Antibody Fv designs against a Nitrososphaerota AsnC/Lrp ligand-binding domain protein

Target sequence: MPTAYVMIACDYGQEEQVLEELKAIDRVIEARGTEGHYDIVAEIESKTIDEINTTVSEKIRRIDGVRSTLILLAQC

Starting Fv: VH: EVQLLESGGGLVQPGGSLRLSCAASGFDISGLSMSWVRQAPGKGLEWVSAIRGKEGSIYYADSVKGRFTISRDNSKNTLYLQMNSLRAEDTAVYYCAKVMSLSGAFFFWGQGTLVTVSS VL: DIQMTQSPSSLSASVGDRVTITCRASQSIGSYLNWYQQKPGKAPKLLIYAAKHAKSGVPSRFSGSGSGTDFTLTISSLQPEDFATYYCQQGYSNLLTFGQGTKVEIK

This is the structural model for those sequences.
């Protein structure tokens, strides 16, 4: 099944609540806090790449406090 | 560290008005989902109003629609509840809370401010 | 409006007991059901969101299950600090609603 890593930058003070919201998204396998330019990395696994893109656009980017996302499609 | 602090509660006569404030610290409220929830003495929780999403859509419970107005001032990082035409049944502790955008859960709550509507 | 009905309204149990509280929605709400704990004189706090996801820091004895209209909060081994009132709340509609609450008393 296709896998992607989504880098997520959060608005000031929103990292914890964004991390909690990510845990409730069905296709999100894992989400962890990071240090640096991005605040969170989320692992997404779905049947198709289109479903991955829909999850990011329709769910992740709609979470209050998400400033930006970067999708990294996993090879293999 | 995230904090919400309500203020502006007090004693008011029926028909009167009161404005509640909810000062946020540790995060920026602009573009976020926020809500007021109340609890009458000895009773359960009742949702009052919310401002939702980046578009700022506003919702009210039927019991307060037309009398209460939710708003926020992003420059002061503060959520407001303007309460007009107050009734005895509006007597409650009023909480503000941050709403999770997907689940609709009240993720973090203030400590509440008491509003008493009595002659 | 989506009505939320909790059962039971109150219960008494001993330390170590398994406690089950149910919540029924008047229509399907998917998995958009949240649970709160409130102790006397305190603000409520979120325990479980989206039916089954425990908020960080919530003890593992608390779990949630269900979807559609029927939901359950379970405390696997009741502790003295679990004396509180518990509320369910639907987040499906933009017009949010709570259950009437369940008071848990410890013998």
């Amino acid at each position: 099944m296709p896998t992607a890593y989504v880098m997520i930058a959060c608005d000031y003070g929103q990292e914890e609540q964004v991390l909690e919201e990510l845990k409730a998204i069905d296709r999100v396998i894992e989400a962890r806090g990071t240090e640096g330019h991005y605040d969170i990395v989320a692992e997404i696994e779905s049947k198709t790449i289109d479903e991955i893109n829909t999850t990011v656009s329709e769910k992740i980017r709609r979470i209050d406090g998400v400033r930006s996302t970067l999708i990294l499609l996993a090879q293999c | 560290e995230v904090q919400l602090l309500e203020s502006g509660g007090g004693l008011v006569q029926p028909g009167g008005s009161l404005r509640l404030s909810c000062a946020a610290s540790g995060f920026d409220i602009s573009g976020l989902s926020m809500s007021w929830v109340r609890q009458a003495p000895g009773k359960g929780l009742e949702w009052v109003s919310a401002i939702r999403g980046k578009e700022g859509s506003i919702y009210y419970a039927d019991s307060v629609k037309g009398r209460f107005t939710i708003s926020r001032d992003n420059s002061k990082n503060t959520l407001y509840l303007q309460m007009n035409s107050l009734r005895a049944e509006d007597t409650a502790v009023y909480y503000c809370a941050k709403v999770m955008s997907l689940s609709g859960a009240f993720f973090f709550w203030g400590q509440g401010t008491l509003v008493t509507v009595s002659s | 409006d989506i009505q939320m009905t909790q059962s039971p309204s109150s219960l008494s149990a001993s330390v170590g007991d398994r406690v089950t509280i149910t919540c029924r929605a008047s229509q399907s709400i998917g998995s958009y059901l949240n649970w709160y704990q409130q102790k006397p004189g305190k603000a409520p706090k979120l325990l479980i969101y989206a039916a089954k996801h425990a908020k960080s820091g919530v003890p593992s004895r608390f779990s949630g299950s269900g979807s559609g209209t029927d939901f359950t909060l379970t405390i696997s081994s009741l502790q003295p600090e679990d004396f509180a009132t518990y509320y369910c709340q639907q987040g499906y509609s933009n017009l949010l609603t709570f259950g009437q609450g369940t008071k848990v008393e410890i013998k």

The site combines a helical face bearing E16, Q17, E20, E21 and A24 with nearby loops, including I63 to V66. Initially, CDR-H3 lies against the helix, VL Y49 and CDR-L2 meet E20 and A24, and VH S33 hydrogen-bonds to D64. Binder residues are labelled VH or VL and numbered sequentially along each chain; unlabelled residues are the target's. All structures and binding outcomes here are computed, and none has been tested experimentally.

1. With VH D28->S and VH S30->D, predicted affinity is roughly maintained. VH 28 only grazes Y12 afterwards, and VH 30 makes no lasting contact in either form, so the negative charge seems merely to move along the periphery. The starting design remains the incumbent.

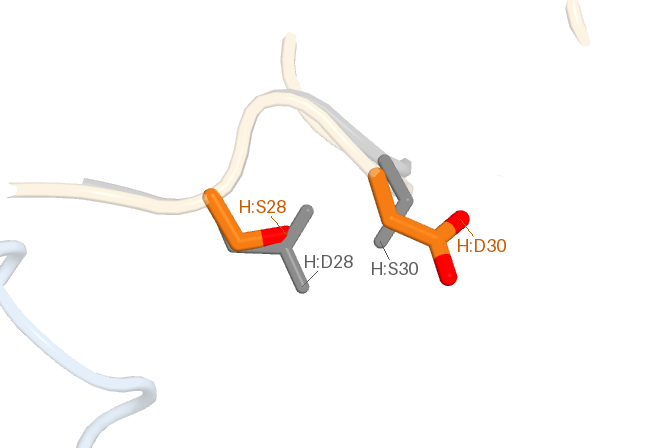
VH D28->S and VH S30->D, with old side chains gray and new ones orange; target residues, blue in other close-ups, are too distant to appear. In every panel, a dashed line is a polar contact in that particular model; some don't hold up in repeat predictions, and the text doesn't count them.

2. After VH S101->H and VH F107->Y, the binder shows a predicted gain in affinity. The histidine trades serine's hydrogen bonds to E21 and D64 for packing against R62 and D64, while the VH S103 backbone picks up E21. The tyrosine keeps an aromatic ring against Q17 and E20 and adds a hydrogen bond to E20, although VL Y49 and VL S56 lose bonds there. Either edit could be responsible, and both enter the incumbent.

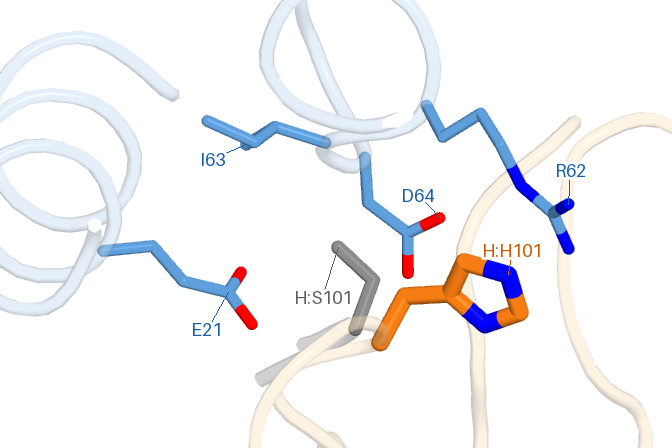
VH S101->H beside E21, R62, I63 and D64.

3. The pair VH G53->Y and VL K55->E severely impairs predicted binding. The original residues lie at the fringes of D64 and E20, respectively, and the variant has no reliable pose. A ring may not fit where glycine sat, or the new glutamate may repel E20. Both edits are dropped.

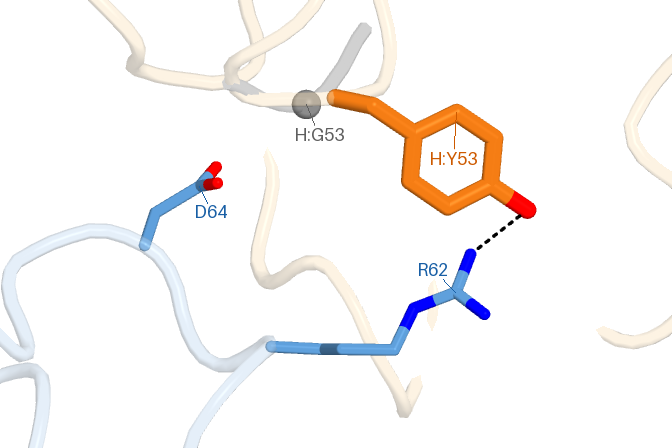
VH G53->Y near R62 and D64.

4. Swapping in VH K54->R and VH Y107->L leaves a much weaker predicted binder. Lysine hydrogen-bonds to the backbone of R61 and V66, whereas arginine keeps only V66. Leucine still meets Q17 but gives up tyrosine's packing and hydrogen bond with E20. New contacts, including a VH K98 salt bridge to D64, apparently cannot compensate, and the incumbent stays.

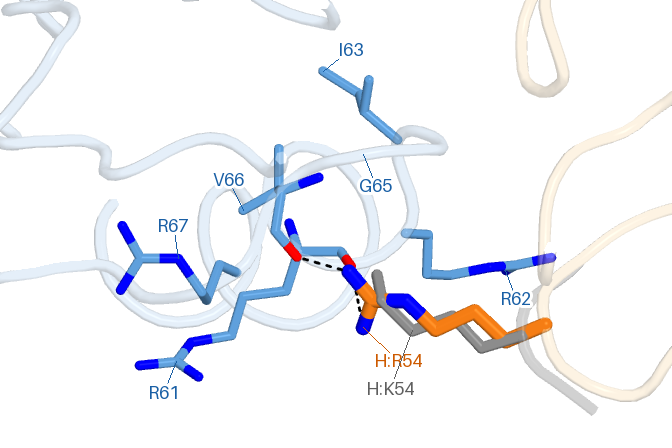
VH K54->R with R61, R62, I63 and G65 to R67.

5. The design containing VH S33->D and VH Y107->N is predicted to bind far more loosely. No dependable pose emerges, so any explanation rests on the old contacts. Aspartate puts a negative charge where serine bonded to the acidic D64, and asparagine removes the ring lying on Q17 and E20. Neither is kept.

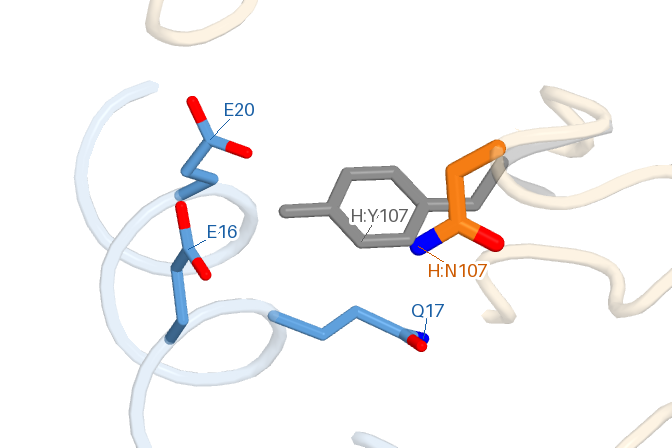
VH Y107->N, overlaid on the earlier design's pose, with E16, Q17 and E20.

6. For VH V99->L and VH Y107->R, the computed binding call is essentially unchanged. VH 99 has only marginal contact either way. Arginine suits the acidic helix, forming salt bridges to E16 and E20 while packing on Q17. Elsewhere, VH M100 and VL S56 lose contact with E20 and VH K98 loses its bond to Q17, perhaps cancelling the benefit. The incumbent stands.

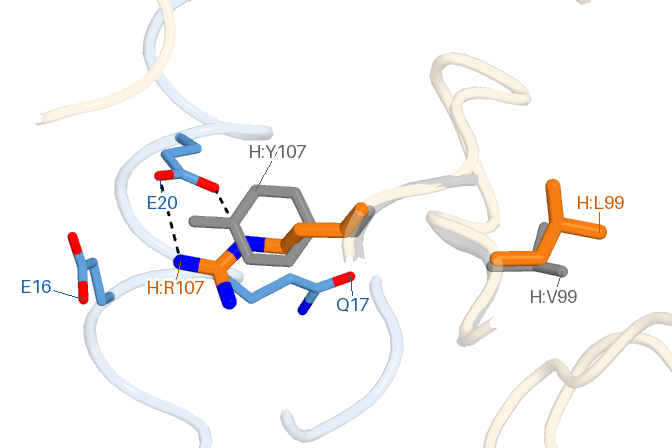
VH Y107->R and VH V99->L with E16, Q17 and E20.

7. With VH V99->I and VH L102->R, predicted affinity worsens sharply. The leucine nestles among E21, I25, K59, R62 and I63, and the variant cannot be placed with confidence. Arginine plausibly clashes with this partly hydrophobic, positively edged patch, though isoleucine's branching near the backbone could also disturb the loop. Both are discarded.

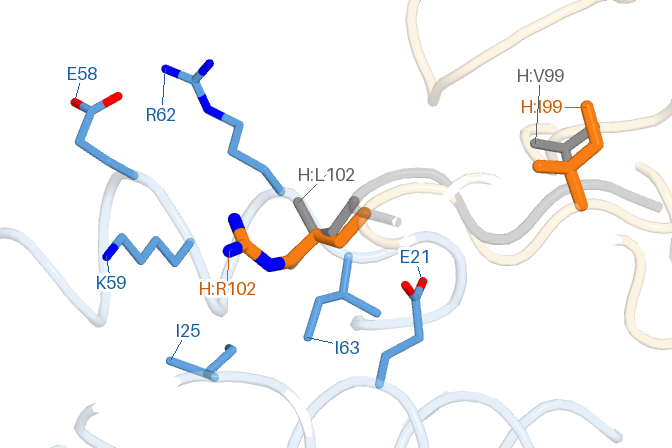
VH L102->R and VH V99->I with E21, I25, E58, K59, R62 and I63.

8. After VH G26->A and VL Y49->G, the binder shows a predicted loss in affinity. VH 26 gives up only a glancing approach to Y12 and G13. The likelier cost is the framework tyrosine, whose packing on E20 and A24 and hydrogen bond to the E20 backbone vanish with its side chain. The incumbent is retained.

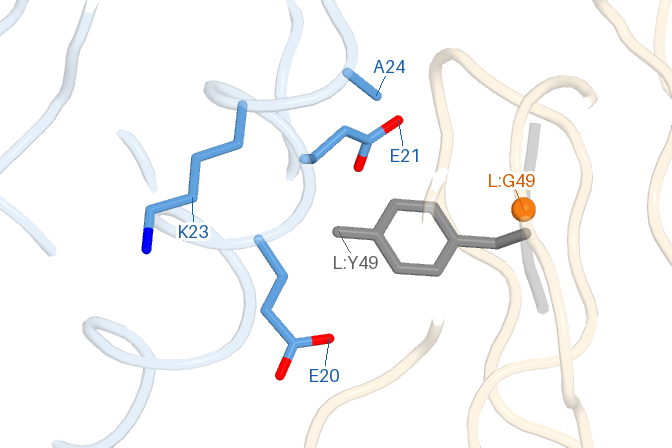
VL Y49->G opposite E20, E21, K23 and A24.

9. The pair VH L32->T and VL Y32->F improves predicted binding. The smaller threonine withdraws from Q14 and D64, and VL 32 has no persistent target contact before or after, so the edited residues' contacts do not explain the gain. The loops may settle differently, since VH F27 regains packing on G13 and the VH V99 backbone now bonds to Q17. Both edits join the incumbent.

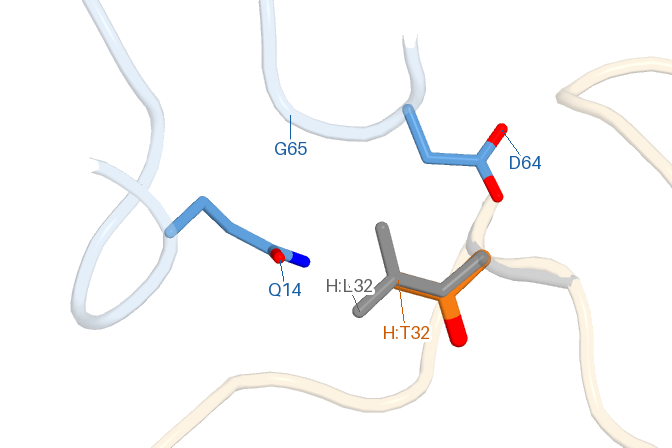
VH L32->T beside Q14, D64 and G65.

10. Swapping in VL K55->H and VL S56->R leaves a stronger predicted binder. Histidine hydrogen-bonds to E20, which lysine only skirted. Arginine preserves the backbone bond to E20 and reaches E16 for packing and a salt bridge. VH Y107 lets go of E20, so CDR-L2 appears to take over more of this acidic patch. This becomes the incumbent.

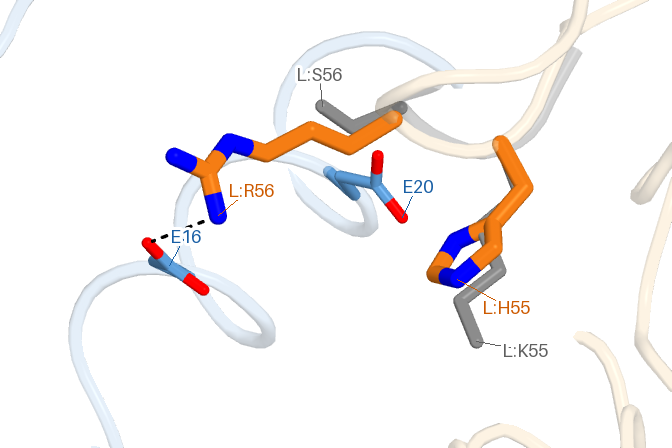
VL S56->R and VL K55->H with E16 and E20.

11. The design containing VH S33->P and VH S103->I is predicted to bind much more loosely. Its pose is uncertain. Proline has neither the backbone NH nor the hydroxyl that serine offers D64, and bulky isoleucine may disrupt the VH 103 backbone bond to E21. Neither edit is carried forward.

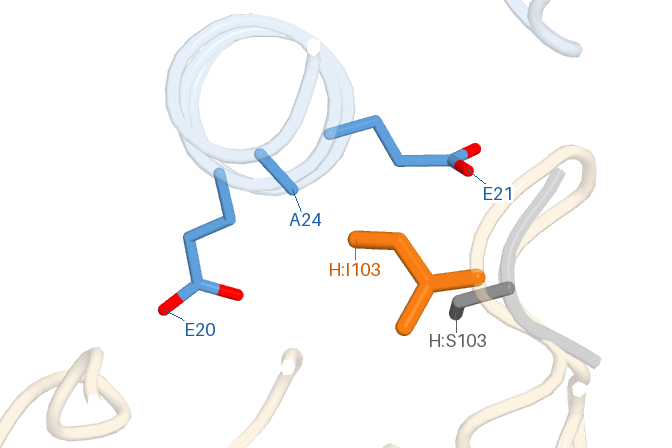
VH S103->I near E20, E21 and A24.

12. For VH Y107->F and VL R56->S, both reversions, the computed binding call is about the same. Phenylalanine packs on E16 as well as Q17. Serine loses the E16 salt bridge but keeps the backbone bond to E20, and VL H55 adds packing there. The tyrosine hydroxyl and the salt bridge thus seem dispensable, at least when removed together. The incumbent keeps VH Y107 and VL R56.

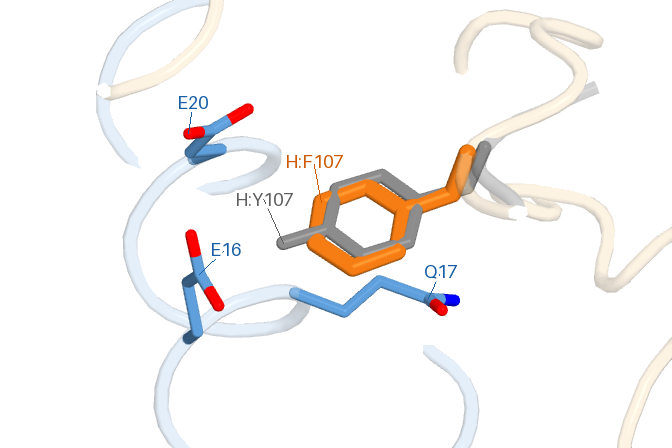
VH Y107->F with E16, Q17 and E20.

13. With VH H101->I and VH L102->V, predicted affinity falls steeply. Both backbone bonds to E21 survive, but isoleucine shifts from D64 to R62 and I63, and the shorter valine loses K59 while touching A24. VH F27, VH K54 and VH V99 also lose contacts, suggesting that the binder sits differently on the site. The edits are dropped.

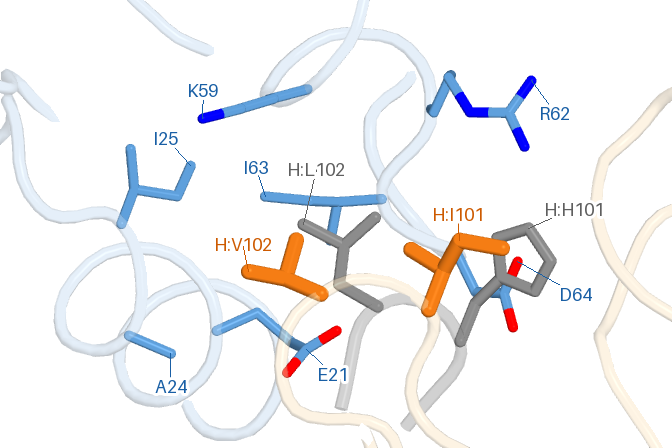
VH L102->V and VH H101->I among E21, A24, I25, K59, R62, I63 and D64.

14. After VH V99->T and VL Y49->W, the binder shows a large predicted loss in affinity. Threonine lacks valine's backbone bond to Q17. Tryptophan extends its packing to E21 and bonds to E20, though no longer to its backbone. Meanwhile VH L102 loses packing on E21 and K59, so the larger ring may crowd CDR-H3. The incumbent holds.

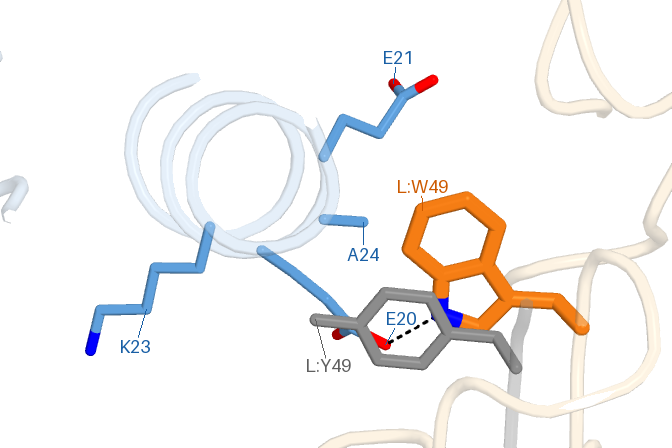
VL Y49->W against E20, E21, K23 and A24.

15. The pair VH F27->I and VH Y107->Q greatly impairs predicted binding. Isoleucine rests on Q14 instead of G13, while glutamine keeps Q17 and bonds to E20. VH K98 abandons Q14 and Q17 for a salt bridge with D64, a bridge also seen in designs 4 and 8. Losing either aromatic ring might cause this rearrangement, and neither edit is kept.

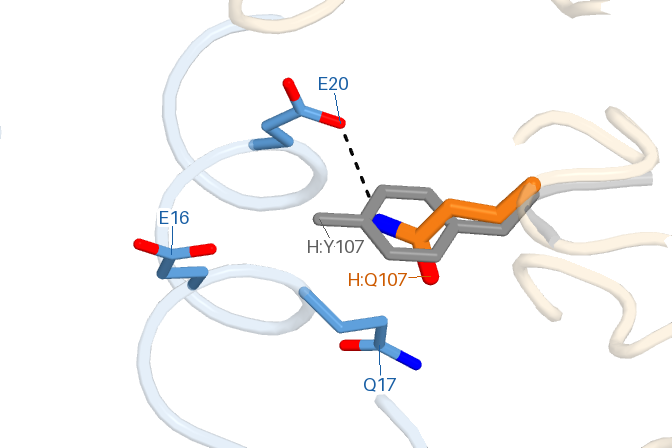
VH Y107->Q with E16, Q17 and E20.

Design 10 is the overall best, with a confidently modelled interface and far better predicted binding than the start. It carries VH L32->T, VH S101->H, VH F107->Y, VL Y32->F, VL K55->H and VL S56->R.

Final Fv: VH: EVQLLESGGGLVQPGGSLRLSCAASGFDISGTSMSWVRQAPGKGLEWVSAIRGKEGSIYYADSVKGRFTISRDNSKNTLYLQMNSLRAEDTAVYYCAKVMHLSGAFYFWGQGTLVTVSS VL: DIQMTQSPSSLSASVGDRVTITCRASQSIGSFLNWYQQKPGKAPKLLIYAAKHAHRGVPSRFSGSGSGTDFTLTISSLQPEDFATYYCQQGYSNLLTFGQGTKVEIK

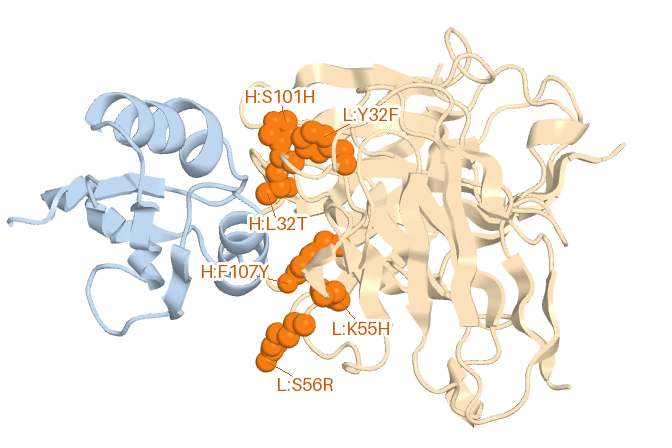
The final complex, with the target pale blue, the binder pale orange and side chains that differ from the start as orange spheres.

Because every design pairs two edits, individual preferences remain inferences. The predictions favor a CDR-H3 whose backbone at VH 101 to 103 bonds to E21, with histidine at VH 101 against D64 and leucine at VH 102 on I25 and I63. Around it, they favor serine at VH 33 for D64, lysine at VH 54 for the loop backbone, VH K98 bonded to Q14 and Q17, and VH F27 on G13. The acidic helix is best met by tyrosine at VL 49, a neutral hydrogen-bonding histidine at VL 55, and a large side chain at VH 107, whether tyrosine, phenylalanine or arginine. Arginine at VL 56 fits but appears optional.

The predictions argue against new acidic residues facing E20 or D64, proline at VH 33, arginine or valine at VH 102, and glycine or tryptophan at VL 49. Leucine, asparagine and glutamine at VH 107 appear only in designs predicted to be much weaker, and an added salt bridge is no guarantee of a gain.